The binding site on calpastatin from Ruminococcus posed a problem of mixed chemistry. Its helices and loops presented aromatic and aliphatic side chains among acidic, basic and amide groups, so a binder had to cover nonpolar surface while accommodating polar neighbours that would otherwise be solvated. The starting design was a helical minibinder of 73 residues. All structures and binding effects described here came from computation rather than measurement.

Target sequence: MKGVVYTDKDIFINAQNDNANNYRSALSEIAAGRKRSCWIWYVFPILKEEELMVDFYSRYFAFESLDDAKAYAADSLLMERLAEITEAILVHDRPIAEIMGSAIDVDKLHACMTLFQAIAPENNCFERVLNKYYNGKPRRSTLKLIEQI

Starting binder sequence: SRLRRLRRPDDFRALRRERRRMLREVEELAGGGEDEEAEEFLRDLNEVAGRIPLNLRDFERIMEKFEEFVRRR

Each variant was built on, and compared with, the best design so far, termed the baseline. Substitutions always refer to the binder, as do residues not identified as the target's.

When the starting binder was edited by p.Arg19Tyr, it was predicted to bind the target far more strongly. In helix 1, Arg19 had lain against target Ile11 and hydrogen-bonded to the backbone of target Thr7. Tyrosine kept only the Ile11 contact, while Glu27 gained contacts with target Val5 and Tyr6, and Asn46 lost some of its own. An aromatic ring may have suited this aliphatic patch better than a charged side chain. The variant became the baseline.

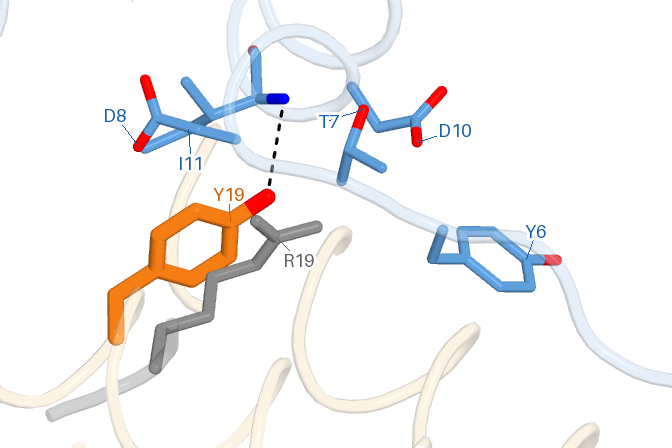
The p.Arg19Tyr substitution near target Thr7, Asp8 and Ile11, with the old side chain gray, the new one orange and target residues blue. The close-ups each come from a single predicted structure, whose polar contacts are dashed; the text goes by what most predictions agree on, which may be fewer bonds.

The p.Arg13Tyr variant seemed, in the prediction, to bind far less strongly than the baseline. Tyrosine removed a positive charge in helix 1 from beside target Lys48 and rested against target Lys48 and Arg59, while Phe12 lost target Tyr57 and Glu27 lost target Val5. The local contacts did not explain so large a loss, and Arg13 was retained.

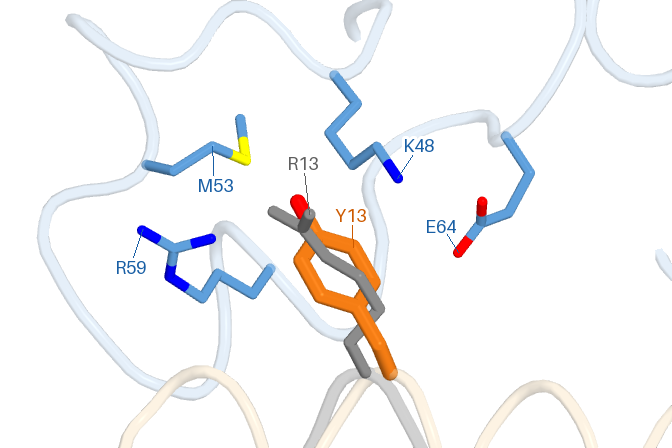
The p.Arg13Tyr substitution with target Lys48, Met53, Arg59 and Glu64.

In the p.Phe12Pro/p.Leu15Val/p.Glu27Gln variant, predicted recognition of the target was better. Pro12 kept phenylalanine's contacts with target Phe56 and Tyr60 but exchanged target Tyr57 for Arg59, and Val15, like leucine, met target Tyr60. Gln27 preserved a hydrogen bond to the backbone of target Tyr6 and packed against that residue instead of Val5. Proline is often tolerated near the start of a helix, although no single substitution could be credited. All three were carried forward.

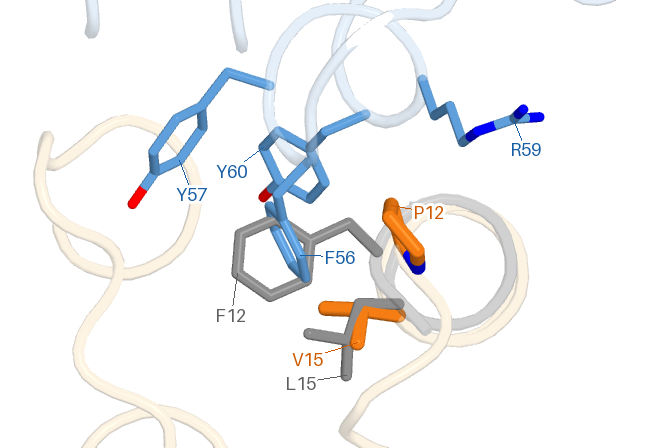
The p.Phe12Pro/p.Leu15Val substitutions with target Phe56, Tyr57, Arg59 and Tyr60.

Once edited by p.Arg7Glu/p.Gly50Ser, the binder was expected to bind more strongly. Loop position 7 made no lasting target contact with either residue. In helix 2, Ser50 kept glycine's backbone hydrogen bond to target Asn19 and added packing against target Asn14 and Ala15. A small side chain plausibly filled spare room there, though the charge reversal could also have contributed. Both substitutions entered the baseline.

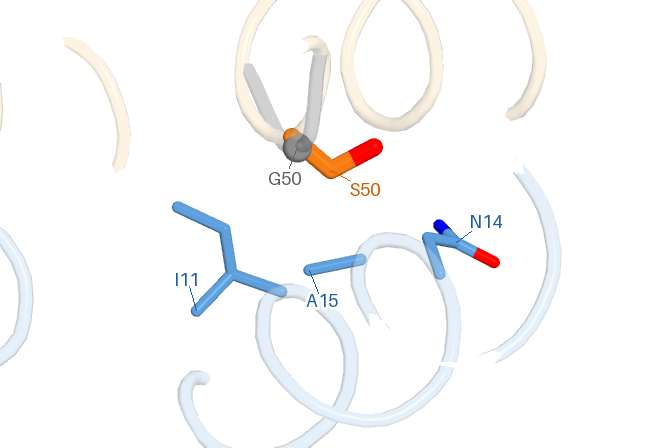
The p.Gly50Ser substitution with target Ile11, Asn14 and Ala15.

The modelled p.Arg16Tyr/p.Ser50Trp/p.Ile52Tyr variant appeared to bind far less strongly than the baseline. Position 16 gave up its salt bridge to target Asp8 and its hydrogen bond to the backbone of target Tyr60, and positions 50 and 52 lost their backbone hydrogen bonds to target Asn19. The binder shifted, with Tyr52 reaching target Cys38 and Trp41, perhaps because the larger rings did not fit the earlier arrangement. None was kept.

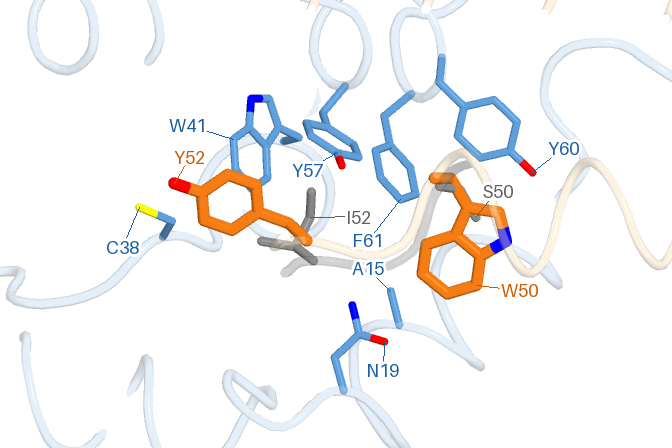
The p.Ser50Trp/p.Ile52Tyr substitutions with target Ala15, Asn19, Trp41 and Tyr57, the old binder superposed on the new pose.

Computed recognition was far poorer in the p.Pro12Phe/p.Leu54Phe variant, which was discarded. Loop residue Leu54 had nestled against target Phe56, Tyr57 and Tyr60, whereas Phe54 kept only the backbone hydrogen bond to target Tyr57. Phe12 lacked proline's contact with target Arg59. The aromatic cluster may have accommodated a branched aliphatic side chain more readily than another flat ring.

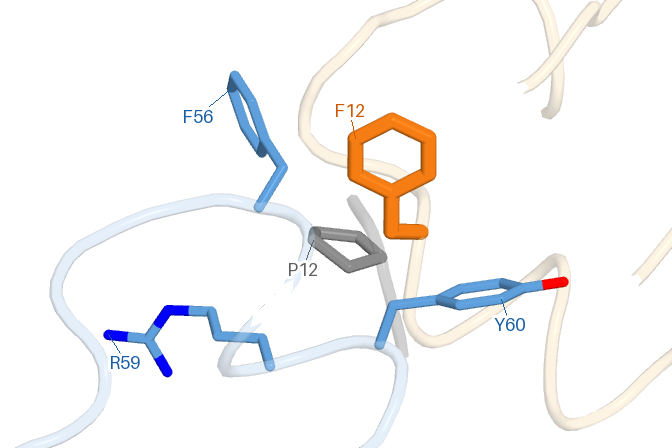
The p.Pro12Phe substitution with target Phe56, Arg59 and Tyr60.

With p.Pro12Phe/p.Tyr19Arg/p.Ser50Gly, which restored three starting residues, the binder was predicted to bind far less strongly. Phe12 touched the same residues as proline, but Gly50 lost the packing against target Asn14 and Ala15. Arg19 gained a salt bridge to target Asp8 and hydrogen bonds to the target backbone. These extra polar contacts did not rescue the variant, consistent with the earlier preference for Tyr19, and the baseline stood.

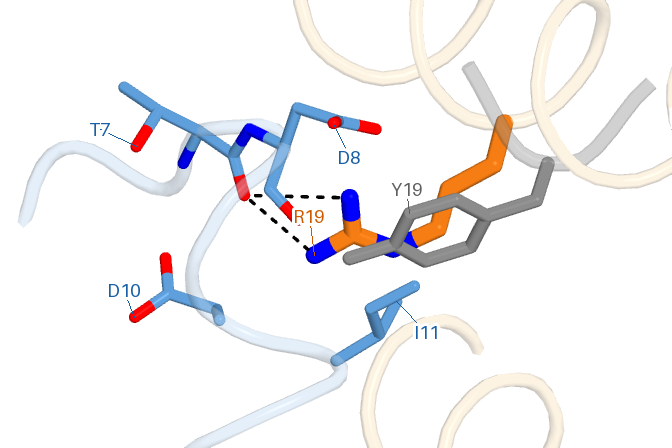
The p.Tyr19Arg substitution with target Thr7, Asp8, Asp10 and Ile11.

Modelling suggested that the p.Glu34Asp/p.Asn46Lys variant bound less strongly than the baseline. Loop position 34, previously without a steady partner, only grazed target Lys2. In helix 2, Lys46 replaced asparagine's marginal contacts with packing against target Tyr6 and a salt bridge to target Asp10. The added contacts did not account for the decline, although desolvating charges can cost more than pairing them returns. Neither substitution was adopted.

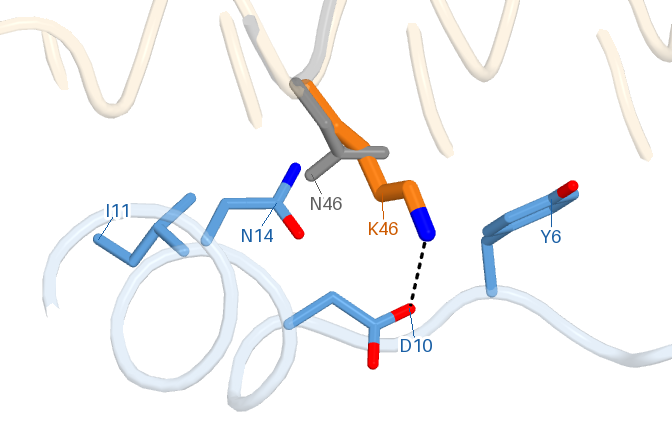
The p.Asn46Lys substitution with target Tyr6, Asp10, Ile11 and Asn14.

In the p.Arg16Met/p.Leu23Met/p.Pro53Asp variant, predicted recognition was far poorer. The binder could not be placed reliably, so its new contacts were unknown. Previously, Leu23 had covered target Tyr6 and Thr7, and Pro53 had just reached target Tyr57. Methionine could not reproduce the salt bridge from Arg16 to target Asp8, a plausible but unisolated cause. The variant was dropped.

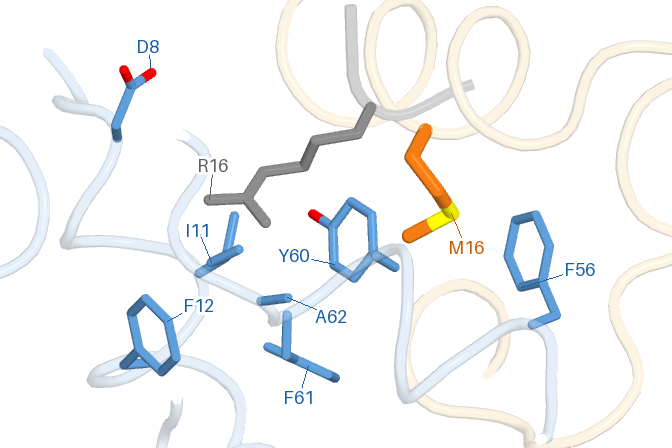
The p.Arg16Met substitution with target Asp8, Ile11, Phe12 and Tyr60.

After editing by p.Val15Pro/p.Glu39Gln/p.Arg43Lys, the binder was expected to bind about as strongly as before. Pro15 still met target Tyr60, and Lys43, like arginine, merely brushed target Tyr6. Gln39 newly engaged target Gly3 and Val4, while Leu54 lost its packing against target Tyr57. Gains and losses may have cancelled, and the baseline was unchanged.

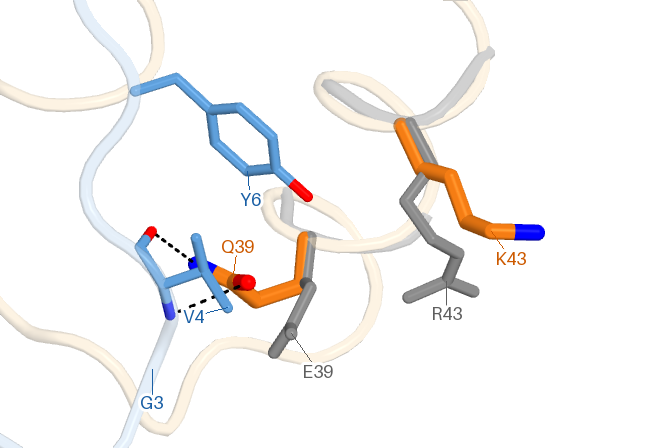
The p.Glu39Gln/p.Arg43Lys substitutions with target Gly3, Val4 and Tyr6.

The p.Arg57Glu variant seemed to match the baseline in predicted binding strength. Neither residue at this helix 3 position made persistent contact with the target, which probably explained why reversing the charge mattered so little. Arg57 was kept.

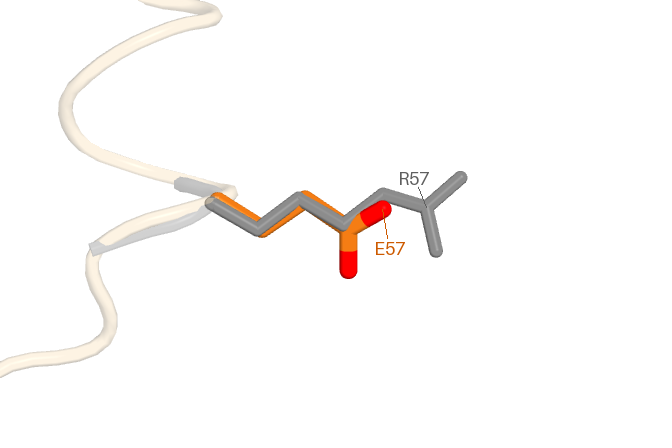
The p.Arg57Glu substitution, with no target residue near enough to be drawn.

In the p.Val15Ala/p.Arg43Ile variant, modelled recognition was essentially intact. The smaller Ala15 still reached target Tyr60, and Ile43 remained at the fringe of target Tyr6. Both positions thus appeared permissive, but neither substitution was carried forward.

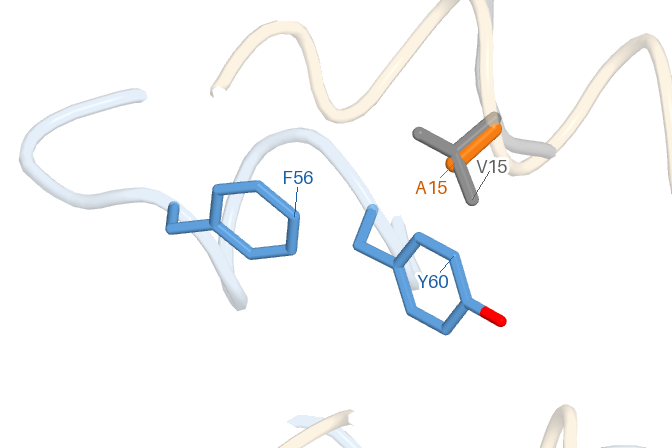
The p.Val15Ala substitution with target Phe56 and Tyr60.

When edited by p.Arg13Ala/p.Tyr19His, the binder was predicted to bind less strongly. Ala13 removed the like charge near target Lys48 and scarcely reached target Glu64. His19 made only glancing contact with target Ile11, which also lost its packing with binder Ala49. Poorer coverage of that isoleucine may have contributed, and the variant was set aside.

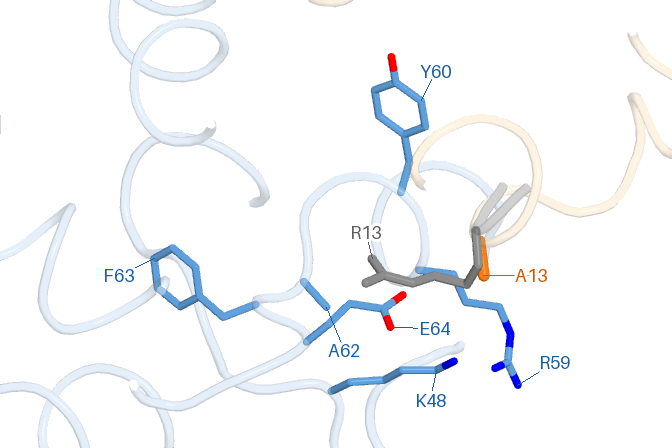
The p.Arg13Ala substitution with target Lys48, Arg59 and Glu64.

It appeared from the prediction that the p.Arg13Lys/p.Tyr19Phe variant bound less strongly than the baseline. Lys13 kept a positive charge beside target Lys48 and now lay against it. Phe19 contacted target Tyr60 instead of Ile11, hinting that the tyrosine hydroxyl helped to orient the ring. The effects of these conservative substitutions could not be separated, and neither was retained.

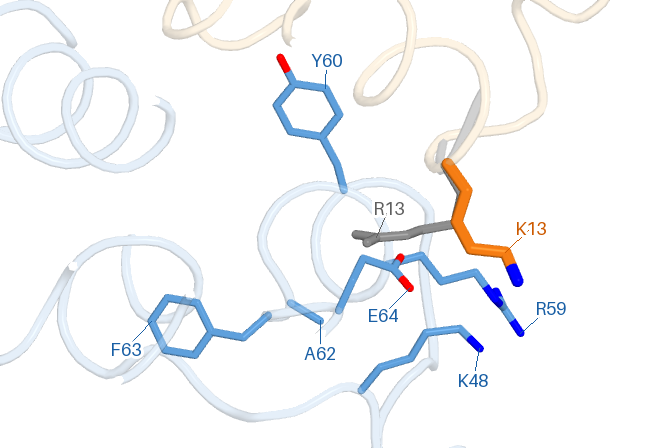
The p.Arg13Lys substitution with target Lys48, Arg59 and Glu64.

Computed recognition was poorer in the p.Tyr19His/p.Gln27Tyr/p.Ala49Val variant. His19 again only skimmed target Ile11, whereas Val49 preserved alanine's contacts. Tyr27 kept the hydrogen bond to the backbone of target Tyr6 but moved its packing to target Met1, which other binder residues also engaged. Contacts with a possibly mobile chain terminus may have been poor compensation for those lost, and the baseline remained.

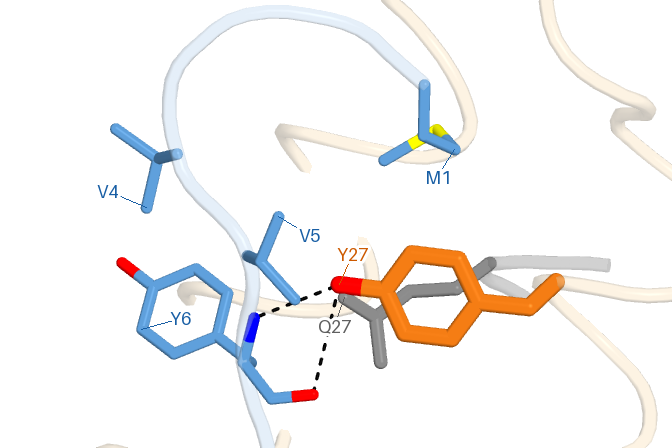
The p.Gln27Tyr substitution with target Met1, Val4, Val5 and Tyr6.

With p.Arg16Pro/p.Arg20His, the binder was expected to bind far less strongly. No dependable bound arrangement emerged. Both arginines had formed salt bridges with target Asp8, and Arg20 also with target Asp68. Neither proline nor a mostly neutral histidine was likely to replace those charges, and proline may also have distorted helix 1. The arginines were kept.

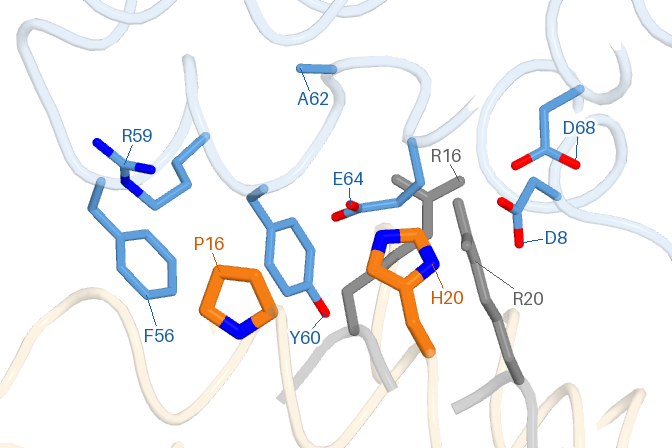
The p.Arg16Pro/p.Arg20His substitutions with target Asp8, Tyr60, Glu64 and Asp68.

The p.Tyr19Phe/p.Leu23Ala variant seemed, as modelled, to bind less strongly than the baseline. Phe19 once more left target Ile11 for Tyr60, and Ala23 lost leucine's contacts with target Tyr6 and Thr7. A new salt bridge from Arg17 to target Glu64 apparently did not offset the lost packing, and the variant was not adopted.

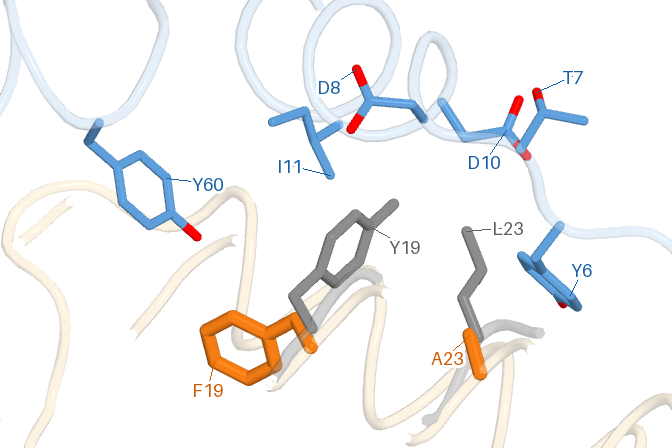
The p.Tyr19Phe/p.Leu23Ala substitutions with target Tyr6, Thr7, Ile11 and Tyr60.

In the p.Arg16Tyr/p.Leu23Asn/p.Ala49Arg variant, predicted recognition was far poorer. Its placement was too uncertain for contacts to be assigned. The substitutions removed a charged partner of target Asp8, put a polar group where leucine had met target Tyr6, and introduced a long cation where alanine had fitted against target Ile11. Any of these could have contributed, and none was kept.

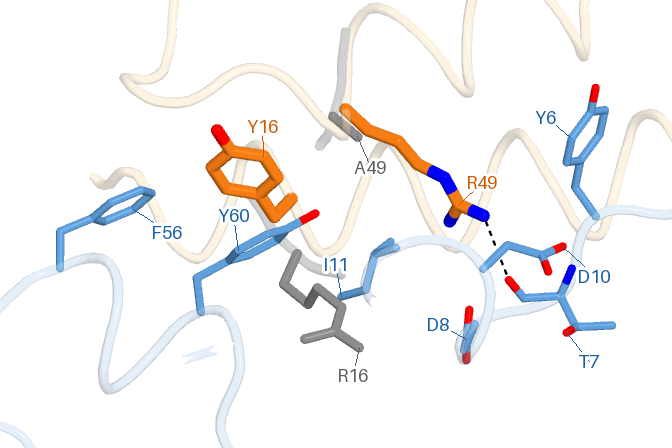
The p.Arg16Tyr/p.Ala49Arg substitutions with target Asp8, Ile11, Phe56 and Tyr60.

The best design overall therefore carried p.Arg7Glu/p.Phe12Pro/p.Leu15Val/p.Arg19Tyr/p.Glu27Gln/p.Gly50Ser. It was predicted to bind far more strongly than the starting design, through a confidently modelled interface.

Final binder sequence: SRLRRLERPDDPRAVRREYRRMLREVQELAGGGEDEEAEEFLRDLNEVASRIPLNLRDFERIMEKFEEFVRRR

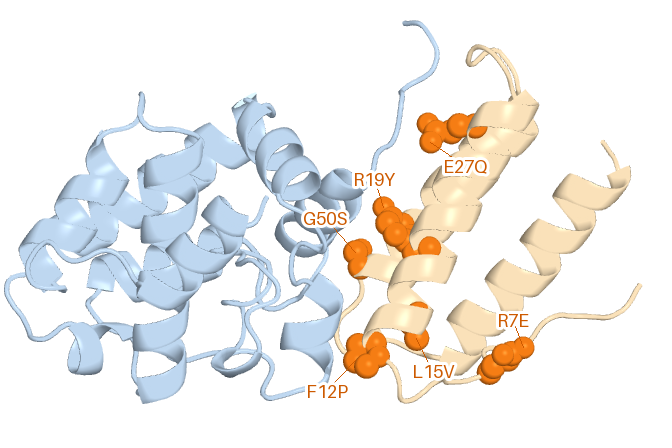
The final complex, with the target pale blue, the binder pale orange and side chains that differ from the start as orange spheres.

Taken together, the predictions favoured a helix 1 that offered Arg16 and Arg20 to target Asp8 and its acidic neighbours, Tyr19 to target Ile11, and Leu23 and Gln27 to target Tyr6. Compact nonpolar residues at positions 12 and 15, with aliphatic Ile52 and Leu54, suited the target's aromatic cluster of Phe56, Tyr57, Tyr60 and Phe61. Small side chains at positions 49 and 50 sat against target Ile11, Asn14 and Ala15. The preferences for tyrosine over arginine at position 19 and arginine over tyrosine at position 13 rested on single substitutions, while the others were inferred from combined changes. Positions 15, 39, 43 and 57 tolerated the alternatives tried.

The predictions disfavoured variants that replaced Arg13, Arg16, Tyr19 or Leu23, or that placed large rings at positions 50, 52 or 54. Added salt bridges did not reliably improve predicted binding, which was best with the central arginines preserved and closely fitting side chains around them.